# Fitting a nanobody to a helical, lysine-rich surface

How does a binder cover a hydrophobic patch surrounded by positive charge? That is the problem posed by this site on a DUF1318 domain-containing protein from Hahellaceae. Its helices and a connecting loop display valine, leucine and isoleucine among lysines and arginines, so a partner must exclude water from the former without leaving the latter buried and unpaired.

Every structure and outcome here comes from computation, and no affinity has been measured.

Target sequence: MSFTRLSKPLRFLAVLPAIALLSLQAWALDLEEAKNQGLIGEQPNGYVAAVVSSPEAEALVQEINAKREDAYVRVAEKNKIDVSKVGALAGKKLIEKSEPGQFVRLPNGQWQKL

Starting nanobody: QVKLQQSGGGLVQPGGSLRLSCAASESISSNSIMGWYRQAPGNQRELVATIFGGSFILYADSVKGRFTISRDNAKNTVYLQMNNLEPGDTAVYYCNLIEFGASGPSPDYWGQGTQVTVSS

Predicted structure:
Amino acid sequence: MSFTRLSKPLRFLAVLPAIALLSLQAWALDLEEAKNQGLIGEQPNGYVAAVVSSPEAEALVQEINAKREDAYVRVAEKNKIDVSKVGALAGKKLIEKSEPGQFVRLPNGQWQKL
Amino acid sequence: QVKLQQSGGGLVQPGGSLRLSCAASESISSNSIMGWYRQAPGNQRELVATIFGGSFILYADSVKGRFTISRDNAKNTVYLQMNNLEPGDTAVYYCNLIEFGASGPSPDYWGQGTQVTVSS
């Protein structure tokens, strides 16, 4: 039991490269990866939201939703329909294409893991 | 890439009818936006009719009651039935598609255009 506590600092430093590689994996900026990890989910309105709030999840949510808003506005203007209706069309498809293990938001505001 | 192949059109007398067809090269989601636009010489392209979400149809005021948009999802095809045609309907008609996928709405897909000419 005390053998692990007597480990040289150098042995712990050798493990740091593995921890650094884990840290690189922790910057999963990809939306699909965030959805697979249950951090971000799809909503009926066509915008994502954080399932579990964190600075990283909220930053990605803002980035994704800004891009979606721009696309929805383009479609809404061209088709003379409300942006919210375009969002709802997109949201229906995005929820339908969500995979097992990902979260979708129900109309009552609660998250459902698929 | 989705390709839209248009057919129909041509020369018709006032009061006549034409049916335009637009077939997509791939399967199209039932919640896509499909529609018809037209452009007369010297004018901007204008919306004629849109069908979206399986339950919503929009017509330009100038064609309401004369034109009917419909779609056949099994054939990936949208139609424009044009009745009681008037000389003011003379234009090139374009089919339009917007799909929704994991990255949001697609860019617009356009058909090649088909001429409709209504002359007495």

Numbering runs sequentially along each chain and follows no antibody scheme. All mutations are in the binder, and each variant is built from and compared with the current lead, the best design so far.

At the start, the binder's CDR3 loop lies against target helices, CDR1 and CDR2 meet target Leu89, and framework residues Tyr37, Leu47 and Trp110 engage the target from Lys78 to Lys80.

## G101L and A102E

In CDR3, Gly101 grazes target Lys93 and Leu94, and Ala102 grazes Arg68, Leu94 and Lys97. Basically, G101L with A102E pushes predicted binding downward.

The variant has no reliable pose, so its contacts are unknown. Glutamate seems a natural partner for these basic neighbors, but two larger side chains may be hard to fit here.

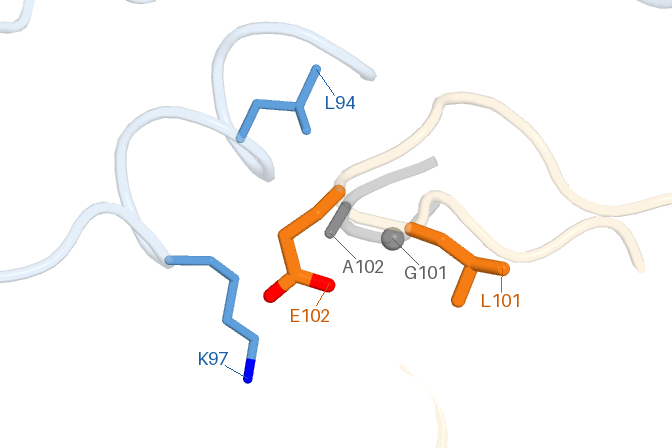
G101L and A102E near target Leu94 and Lys97, with old side chains gray, new ones orange and target residues blue. These views use one predicted model apiece and draw its polar contacts as dashes; some don't hold up in repeat predictions, and the text doesn't count them.

## S29G, N31H and F52S

In CDR1, Ser29 skims target Lys93 and Asn31 hydrogen-bonds to the Leu89 backbone, while Phe52 in CDR2 rests against Ile81 and Leu89. Relative to the current lead, these mutations seem to strongly disfavor the modelled complex.

No dependable structure emerges. Serine would leave two hydrophobic target residues poorly covered, though the CDR1 changes may also contribute.

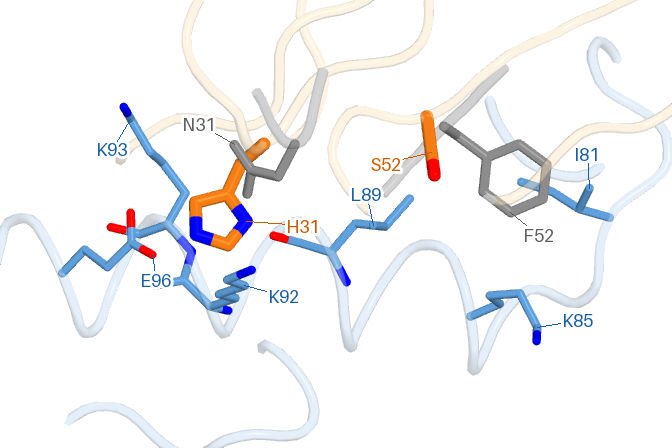
F52S and N31H, laid onto the earlier pose, near target Ile81, Leu89 and Lys93.

## F52M, A102Y and S106E

Phe52 covers target Ile81 and Leu89, Ala102 lightly meets Arg68, Leu94 and Lys97, and the Ser106 backbone hydrogen-bonds to Arg74. The model says this trio weakens the interface.

The pose is uncertain. Methionine keeps position 52 hydrophobic, so its flexibility or the added bulk in CDR3 could be responsible.

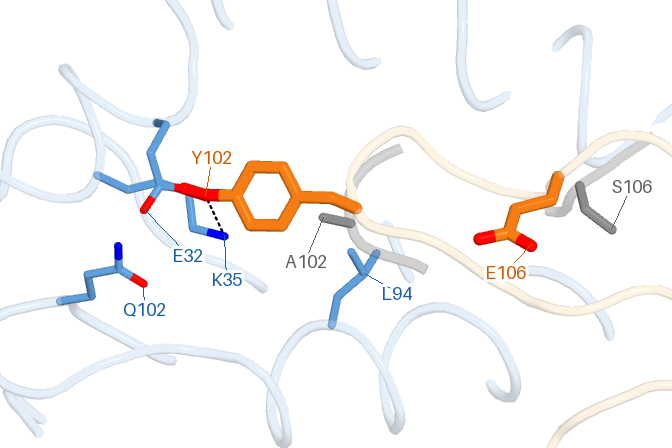
A102Y and S106E with target Glu32, Lys35, Leu94 and Gln102.

## N31D, F56Y and I98R

Asn31 bonds to the backbone of target Leu89, Phe56 in CDR2 brushes Lys85, and Ile98 in CDR3 sits against Val75. With these mutations installed, the nanobody is predicted to be a far inferior binder.

It cannot be placed with confidence. Arginine would bring charge against a valine, and aspartate lacks asparagine's hydrogen-bond donor, so either is a plausible liability.

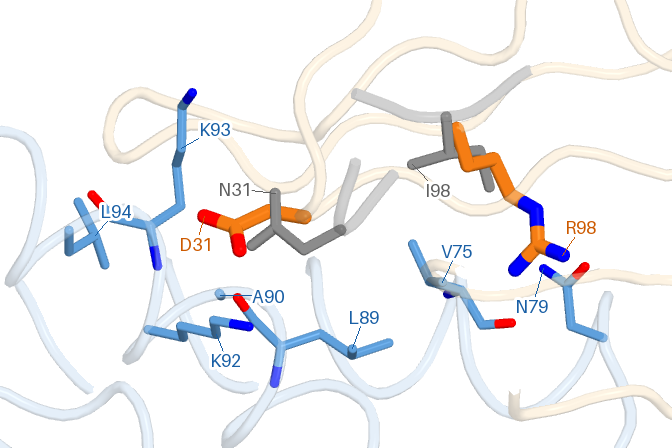
I98R and N31D, laid onto the earlier pose, near target Val75, Leu89 and Lys93.

## G53Y, F100L and P105S

Gly53 in CDR2 just reaches target Leu89. In CDR3, Phe100 nestles among Val86, Leu89, Ala90 and Lys93, and Pro105 lies against Ala71, Tyr72 and Val75. In terms of predicted binding, this variant falls far below the current lead.

No trustworthy pose results. Shrinking the ring at 100 and making 105 polar probably erodes two hydrophobic contacts at once, and tyrosine at 53 may add crowding.

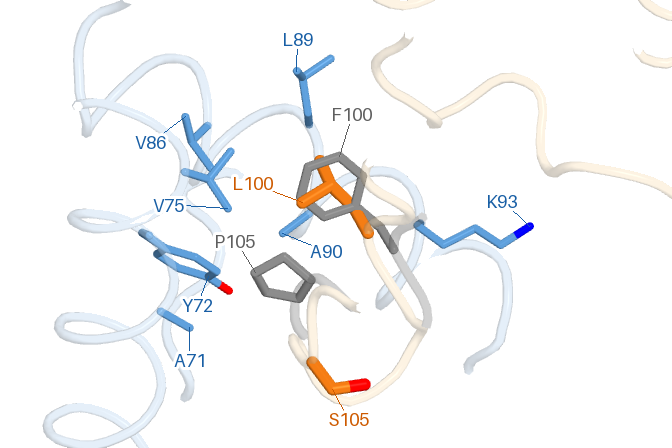
F100L and P105S, laid onto the earlier pose, near target Tyr72, Val75, Val86 and Leu89.

## I98G and G101K

Ile98 covers target Val75, and Gly101 passes close to Lys93 and Leu94. If both mutations are made, the binder is expected to bind much worse.

The model settles on no clear arrangement. Glycine removes the side chain that meets Val75 and could loosen CDR3, while the lysine's share is unknown.

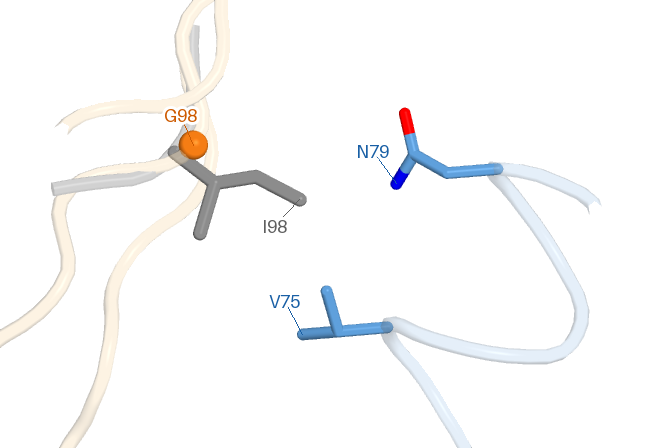
I98G, laid onto the earlier pose, beside target Val75 and Asn79.

## T50L and I98L

Thr50 in CDR2 makes slight contact with target Asn79, and Ile98 leans on Val75. Basically, the two leucines push predicted binding sharply downward.

The complex is not reliably modelled. Both original residues branch at the beta carbon, whereas leucine branches farther out, so shape may matter. T50L also removes a hydroxyl beside a polar target residue.

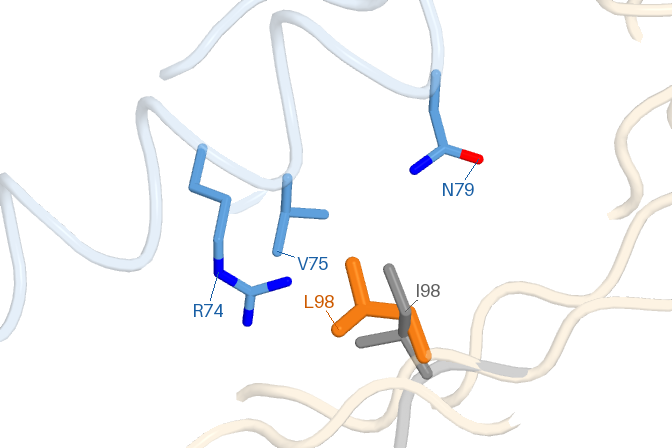
I98L, laid onto the earlier pose, near target Arg74, Val75 and Asn79.

## F56Q, I98P and D108F

Phe56 skims target Lys85, Ile98 meets Val75, and Asp108 in CDR3 forms salt bridges with Arg74 and Lys78. Relative to the current lead, this set seems to heavily disfavor the computed complex.

There is no credible pose to inspect. Phenylalanine cannot form those salt bridges, and proline may distort the base of CDR3.

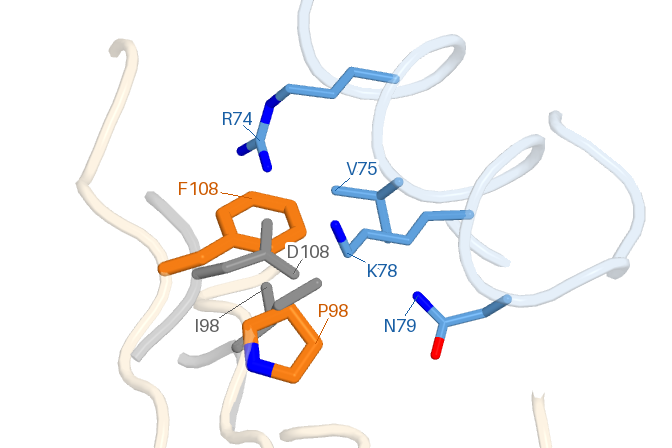
D108F and I98P, laid onto the earlier pose, near target Arg74, Val75 and Lys78.

## G101N and P107M

Both CDR3 positions are peripheral, with Gly101 brushing target Lys93 and Leu94 and Pro107 brushing Arg74. The model says the pair greatly weakens the interface.

The pose is unreliable, and such light contacts do not explain the loss. Replacing a glycine and a proline together may alter the loop's shape.

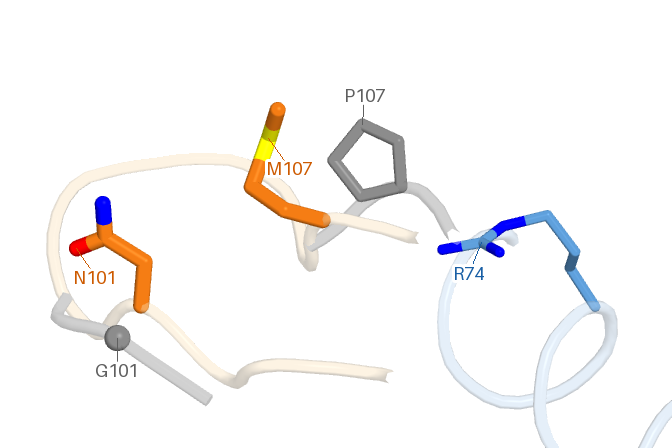
G101N and P107M, laid onto the earlier pose, with target Arg74.

## L58N and S103D

Leu58 in CDR2 only grazes target Asn79 and Lys80, and Ser103 in CDR3 has no lasting target contact. With L58N and S103D installed, the nanobody is predicted to be a far superior binder, and it becomes the current lead.

Asn58 hydrogen-bonds to the backbone of both Asn79 and Lys80. An amide suits this spot, where a helix gives way to a loop and backbone groups are available. Asp103 finds no steady partner, and binder Asp108 loses its close packing with Lys78 but keeps that salt bridge. The new bonds are the likeliest explanation, although added negative charge near a basic surface may help too.

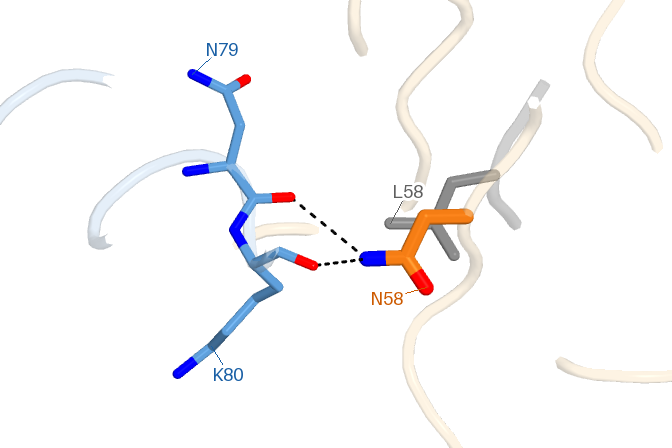
L58N beside target Asn79 and Lys80.

## F52W and F100E

In the current lead, Phe52 lies against target Ile81, Lys85 and Leu89, and Phe100 against Val86, Leu89, Ala90 and Lys93. In terms of predicted binding, this pair leaves the binder far inferior.

No convincing pose remains. Despite the nearby lysine, glutamate at 100 would face mostly nonpolar neighbors, and tryptophan may be too large at 52.

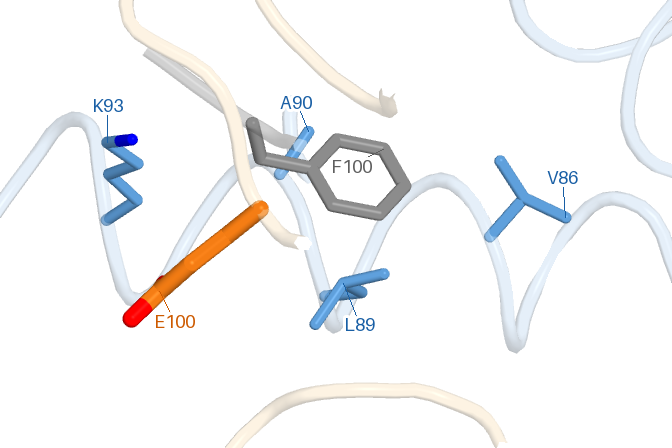
F100E among target Val86, Leu89, Ala90 and Lys93.

## N58Q and D108W

Asn58 bonds to the target backbone at Asn79 and Lys80, and Asp108 pairs with Lys78. If these mutations are made, binding is expected to be much worse.

The binder's placement is again uncertain. Glutamine's extra methylene may misalign the amide, while tryptophan gives up the charge pair.

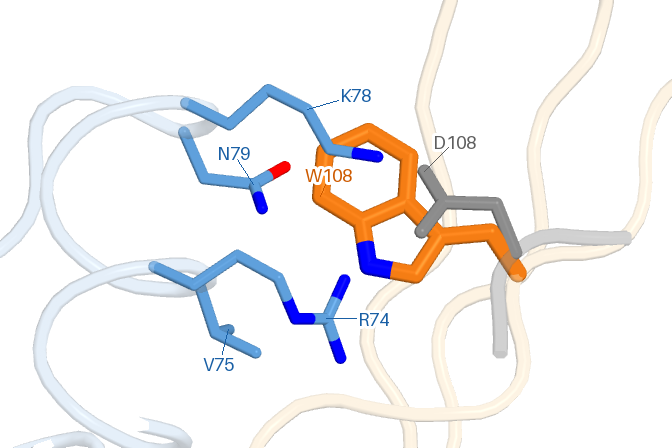
D108W, laid onto the earlier pose, near target Arg74, Val75, Lys78 and Asn79.

## S30K, F52L and P105L

Ser30 in CDR1 skims target Lys92, Phe52 covers Ile81, Lys85 and Leu89, and Pro105 meets Ala71, Tyr72 and Val75. Basically, these mutations push predicted binding downward.

Lys30 merely brushes Glu96, Leu52 retains Ile81 and Leu89, and Leu105 only grazes Ala71. Binder Ser29 gains contact with Lys93, and Asn31 trades its Leu89 hydrogen bond for packing against Leu89 and Lys92. Binder Tyr37 loses its bond to Asn79. Leaving the proline's hydrophobic patch largely uncovered is a plausible cost.

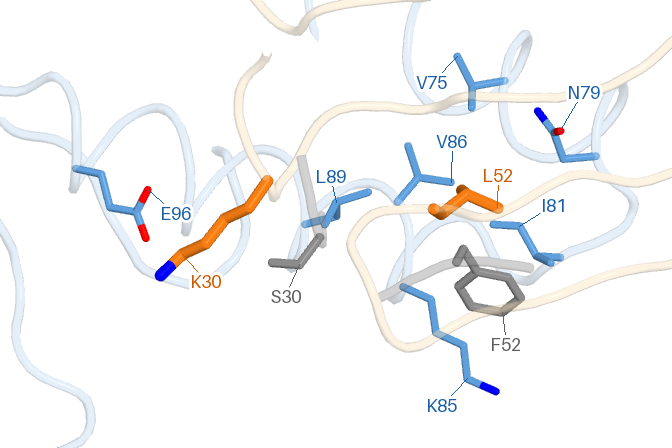
F52L and S30K near target Ile81, Lys85, Leu89 and Glu96.

## F52V, N96Y and F100Y

Phe52 and Phe100 flank target Leu89, with Phe100 also meeting Val86, Ala90 and Lys93. Asn96, at the base of CDR3, just reaches Asn79. Relative to the current lead, the trio seems to strongly disfavor the modelled complex.

No pose is dependable. Valine may be too short at 52, tyrosine too bulky at 96, or a hydroxyl unwelcome among the nonpolar neighbors of 100.

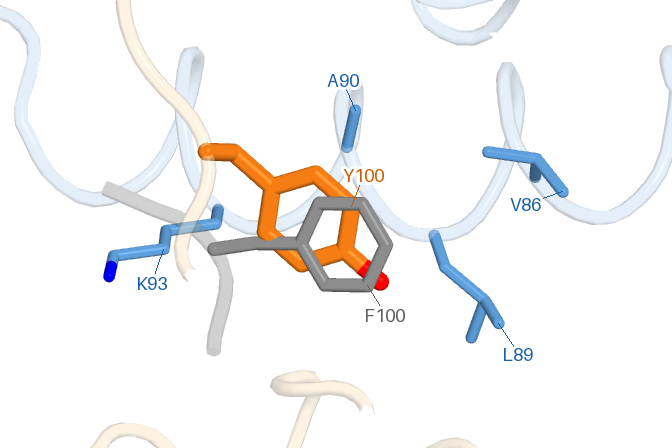
F100Y among target Val86, Leu89, Ala90 and Lys93.

## I98V and G101R

Ile98 rests on target Val75, and Gly101 brushes Lys93, Leu94 and Lys97. The model says these mutations leave the interface about as strong as before, so the current lead stays.

Val98 still meets Val75, and Arg101 only skims Lys93 and Leu94. Binder Tyr37 and Asn96 gain hydrogen bonds to Lys78 and Ile33 gains contact with Asn79, while Asn58 loses its Asn79 bond. Valine presumably works because it is hydrophobic and beta-branched like isoleucine. Position 101 can evidently hold a large side chain, which cautions against blaming size there for earlier losses.

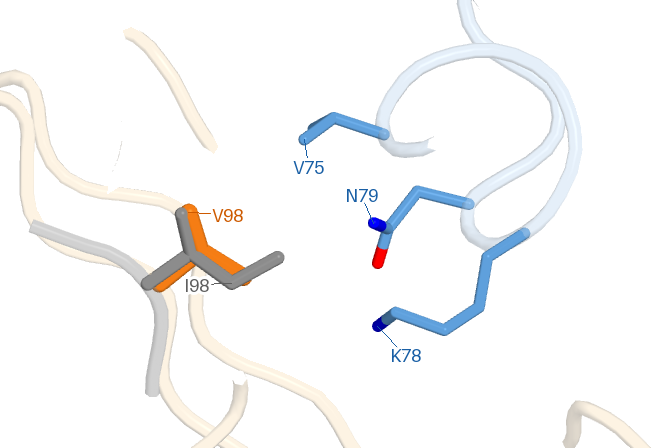
I98V beside target Val75, Lys78 and Asn79.

## P105L, S106P and P107D

Pro105 lies against target Ala71, Tyr72 and Val75, while Ser106 and Pro107 have no steady target contacts in the current lead. With these three mutations installed, the nanobody is predicted to be a far superior binder. It becomes the current lead, retaining L58N and S103D.

Pro106 now covers Ala71 and Val75, and Leu105 reaches Lys67 and Arg68, whose long hydrocarbon stems can suit a leucine. Asp107 has no steady partner. Binder Asn96 gains a hydrogen bond to Lys78, and Asn31 exchanges its Leu89 bond for one to Glu96, plus contact with Lys92.

P105L also appeared in a losing variant. The difference may be that a neighboring proline now takes over the vacated patch, letting leucine extend the interface, though no single mutation can be credited.

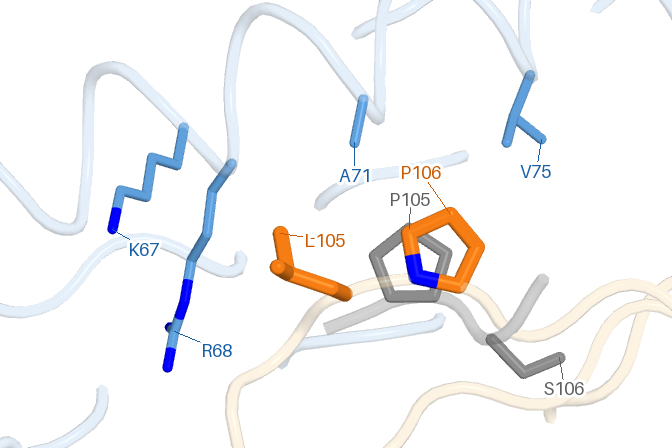
P105L and S106P near target Lys67, Arg68, Ala71 and Val75, with the old binder laid onto the new pose.

## S29N, N96F and F100L

Ser29 grazes target Lys93, and Asn96 bonds to Lys78. Phe100 now meets Tyr72, Val86, Leu89 and Ala90, with its backbone bonded to Lys93. In terms of predicted binding, this variant is far inferior to the current lead.

Its pose cannot be trusted. Phenylalanine at 96 forfeits a hydrogen bond, and leucine probably underfills the space at 100.

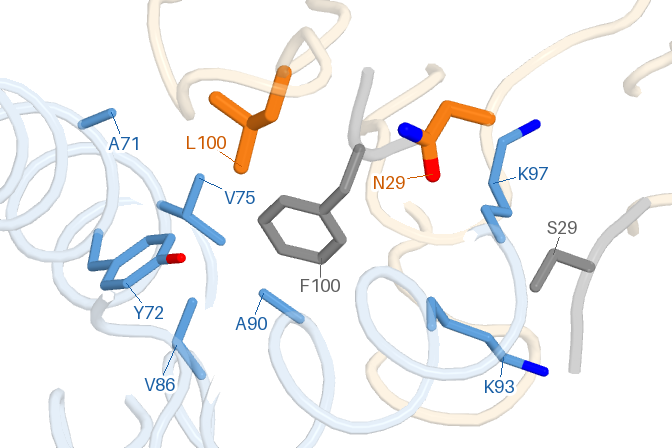
F100L and S29N near target Tyr72, Val86, Ala90 and Lys93.

## N31F, F52L and P106A

Asn31 lies along target Lys92 and Lys93 and bonds to Glu96, Phe52 covers Ile81 and Leu89, and Pro106 covers Ala71 and Val75. If these mutations are made, the binder is expected to bind about equally well, so they are not carried forward.

Phe31 spreads over Leu89, Lys92, Lys93 and Glu96, and Leu52 meets Ile81, Lys85 and Leu89. Binder Phe56 gains contact with Ile81 and Lys85 as Ile33 loses Ile81. Ala106 only skims Ala71, Arg74 and Val75, so broader packing elsewhere may offset a thinner contact here.

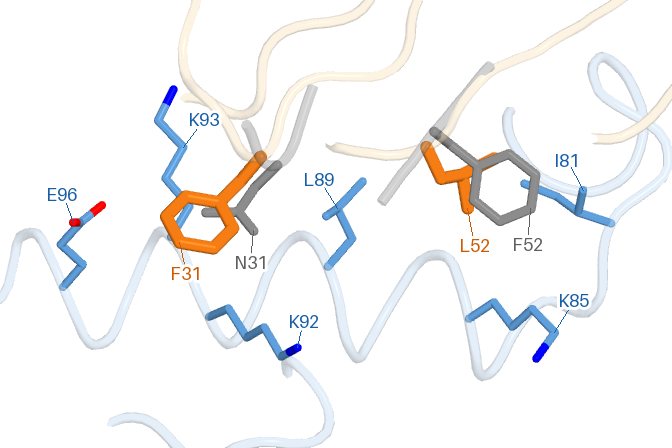
N31F and F52L near target Ile81, Leu89, Lys92, Lys93 and Glu96.

## The resulting design

The best design overall carries L58N, S103D, P105L, S106P and P107D. Its predicted binding is far better than that of the start, and its interface is modelled with confidence.

Final nanobody: QVKLQQSGGGLVQPGGSLRLSCAASESISSNSIMGWYRQAPGNQRELVATIFGGSFINYADSVKGRFTISRDNAKNTVYLQMNNLEPGDTAVYYCNLIEFGADGLPDDYWGQGTQVTVSS

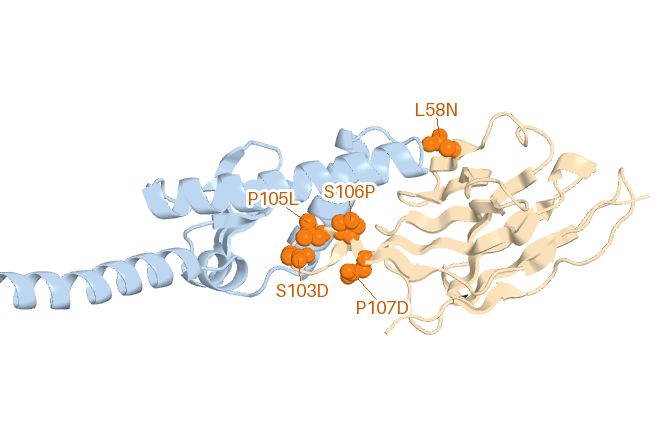
The whole final complex, with the target pale blue, the binder pale orange and side chains that differ from the start as orange spheres.

## What this target wants

The predictions favor hydrophobic cover at the center of the site. Binder Phe100 meets target Tyr72, Val86, Leu89 and Ala90, and every variant replacing it fares far worse, though always alongside other mutations. Position 98 appears to need isoleucine or valine against Val75. Position 52 favors phenylalanine over Ile81 and Leu89, with leucine tolerated in one setting. Leu105 and Pro106 together extend coverage along the helix from Val75 to Lys67.

Around that center, the predictions favor compact polar partners. Binder Asn58 bonds to the backbone of target Asn79 and Lys80, Asn96 and Asp108 engage Lys78, and Glu99 pairs with Lys93. Framework Tyr37, Leu47 and Trp110 complete the grip from Lys78 to Lys80. Position 31 seems more permissive, accepting asparagine or phenylalanine beside the target's lysines.

The modelled results argue against charge at 98 or 100, small side chains at 52, and aromatic rings at 96 or 108. They also discourage replacing Pro105 unless another residue covers the patch it leaves.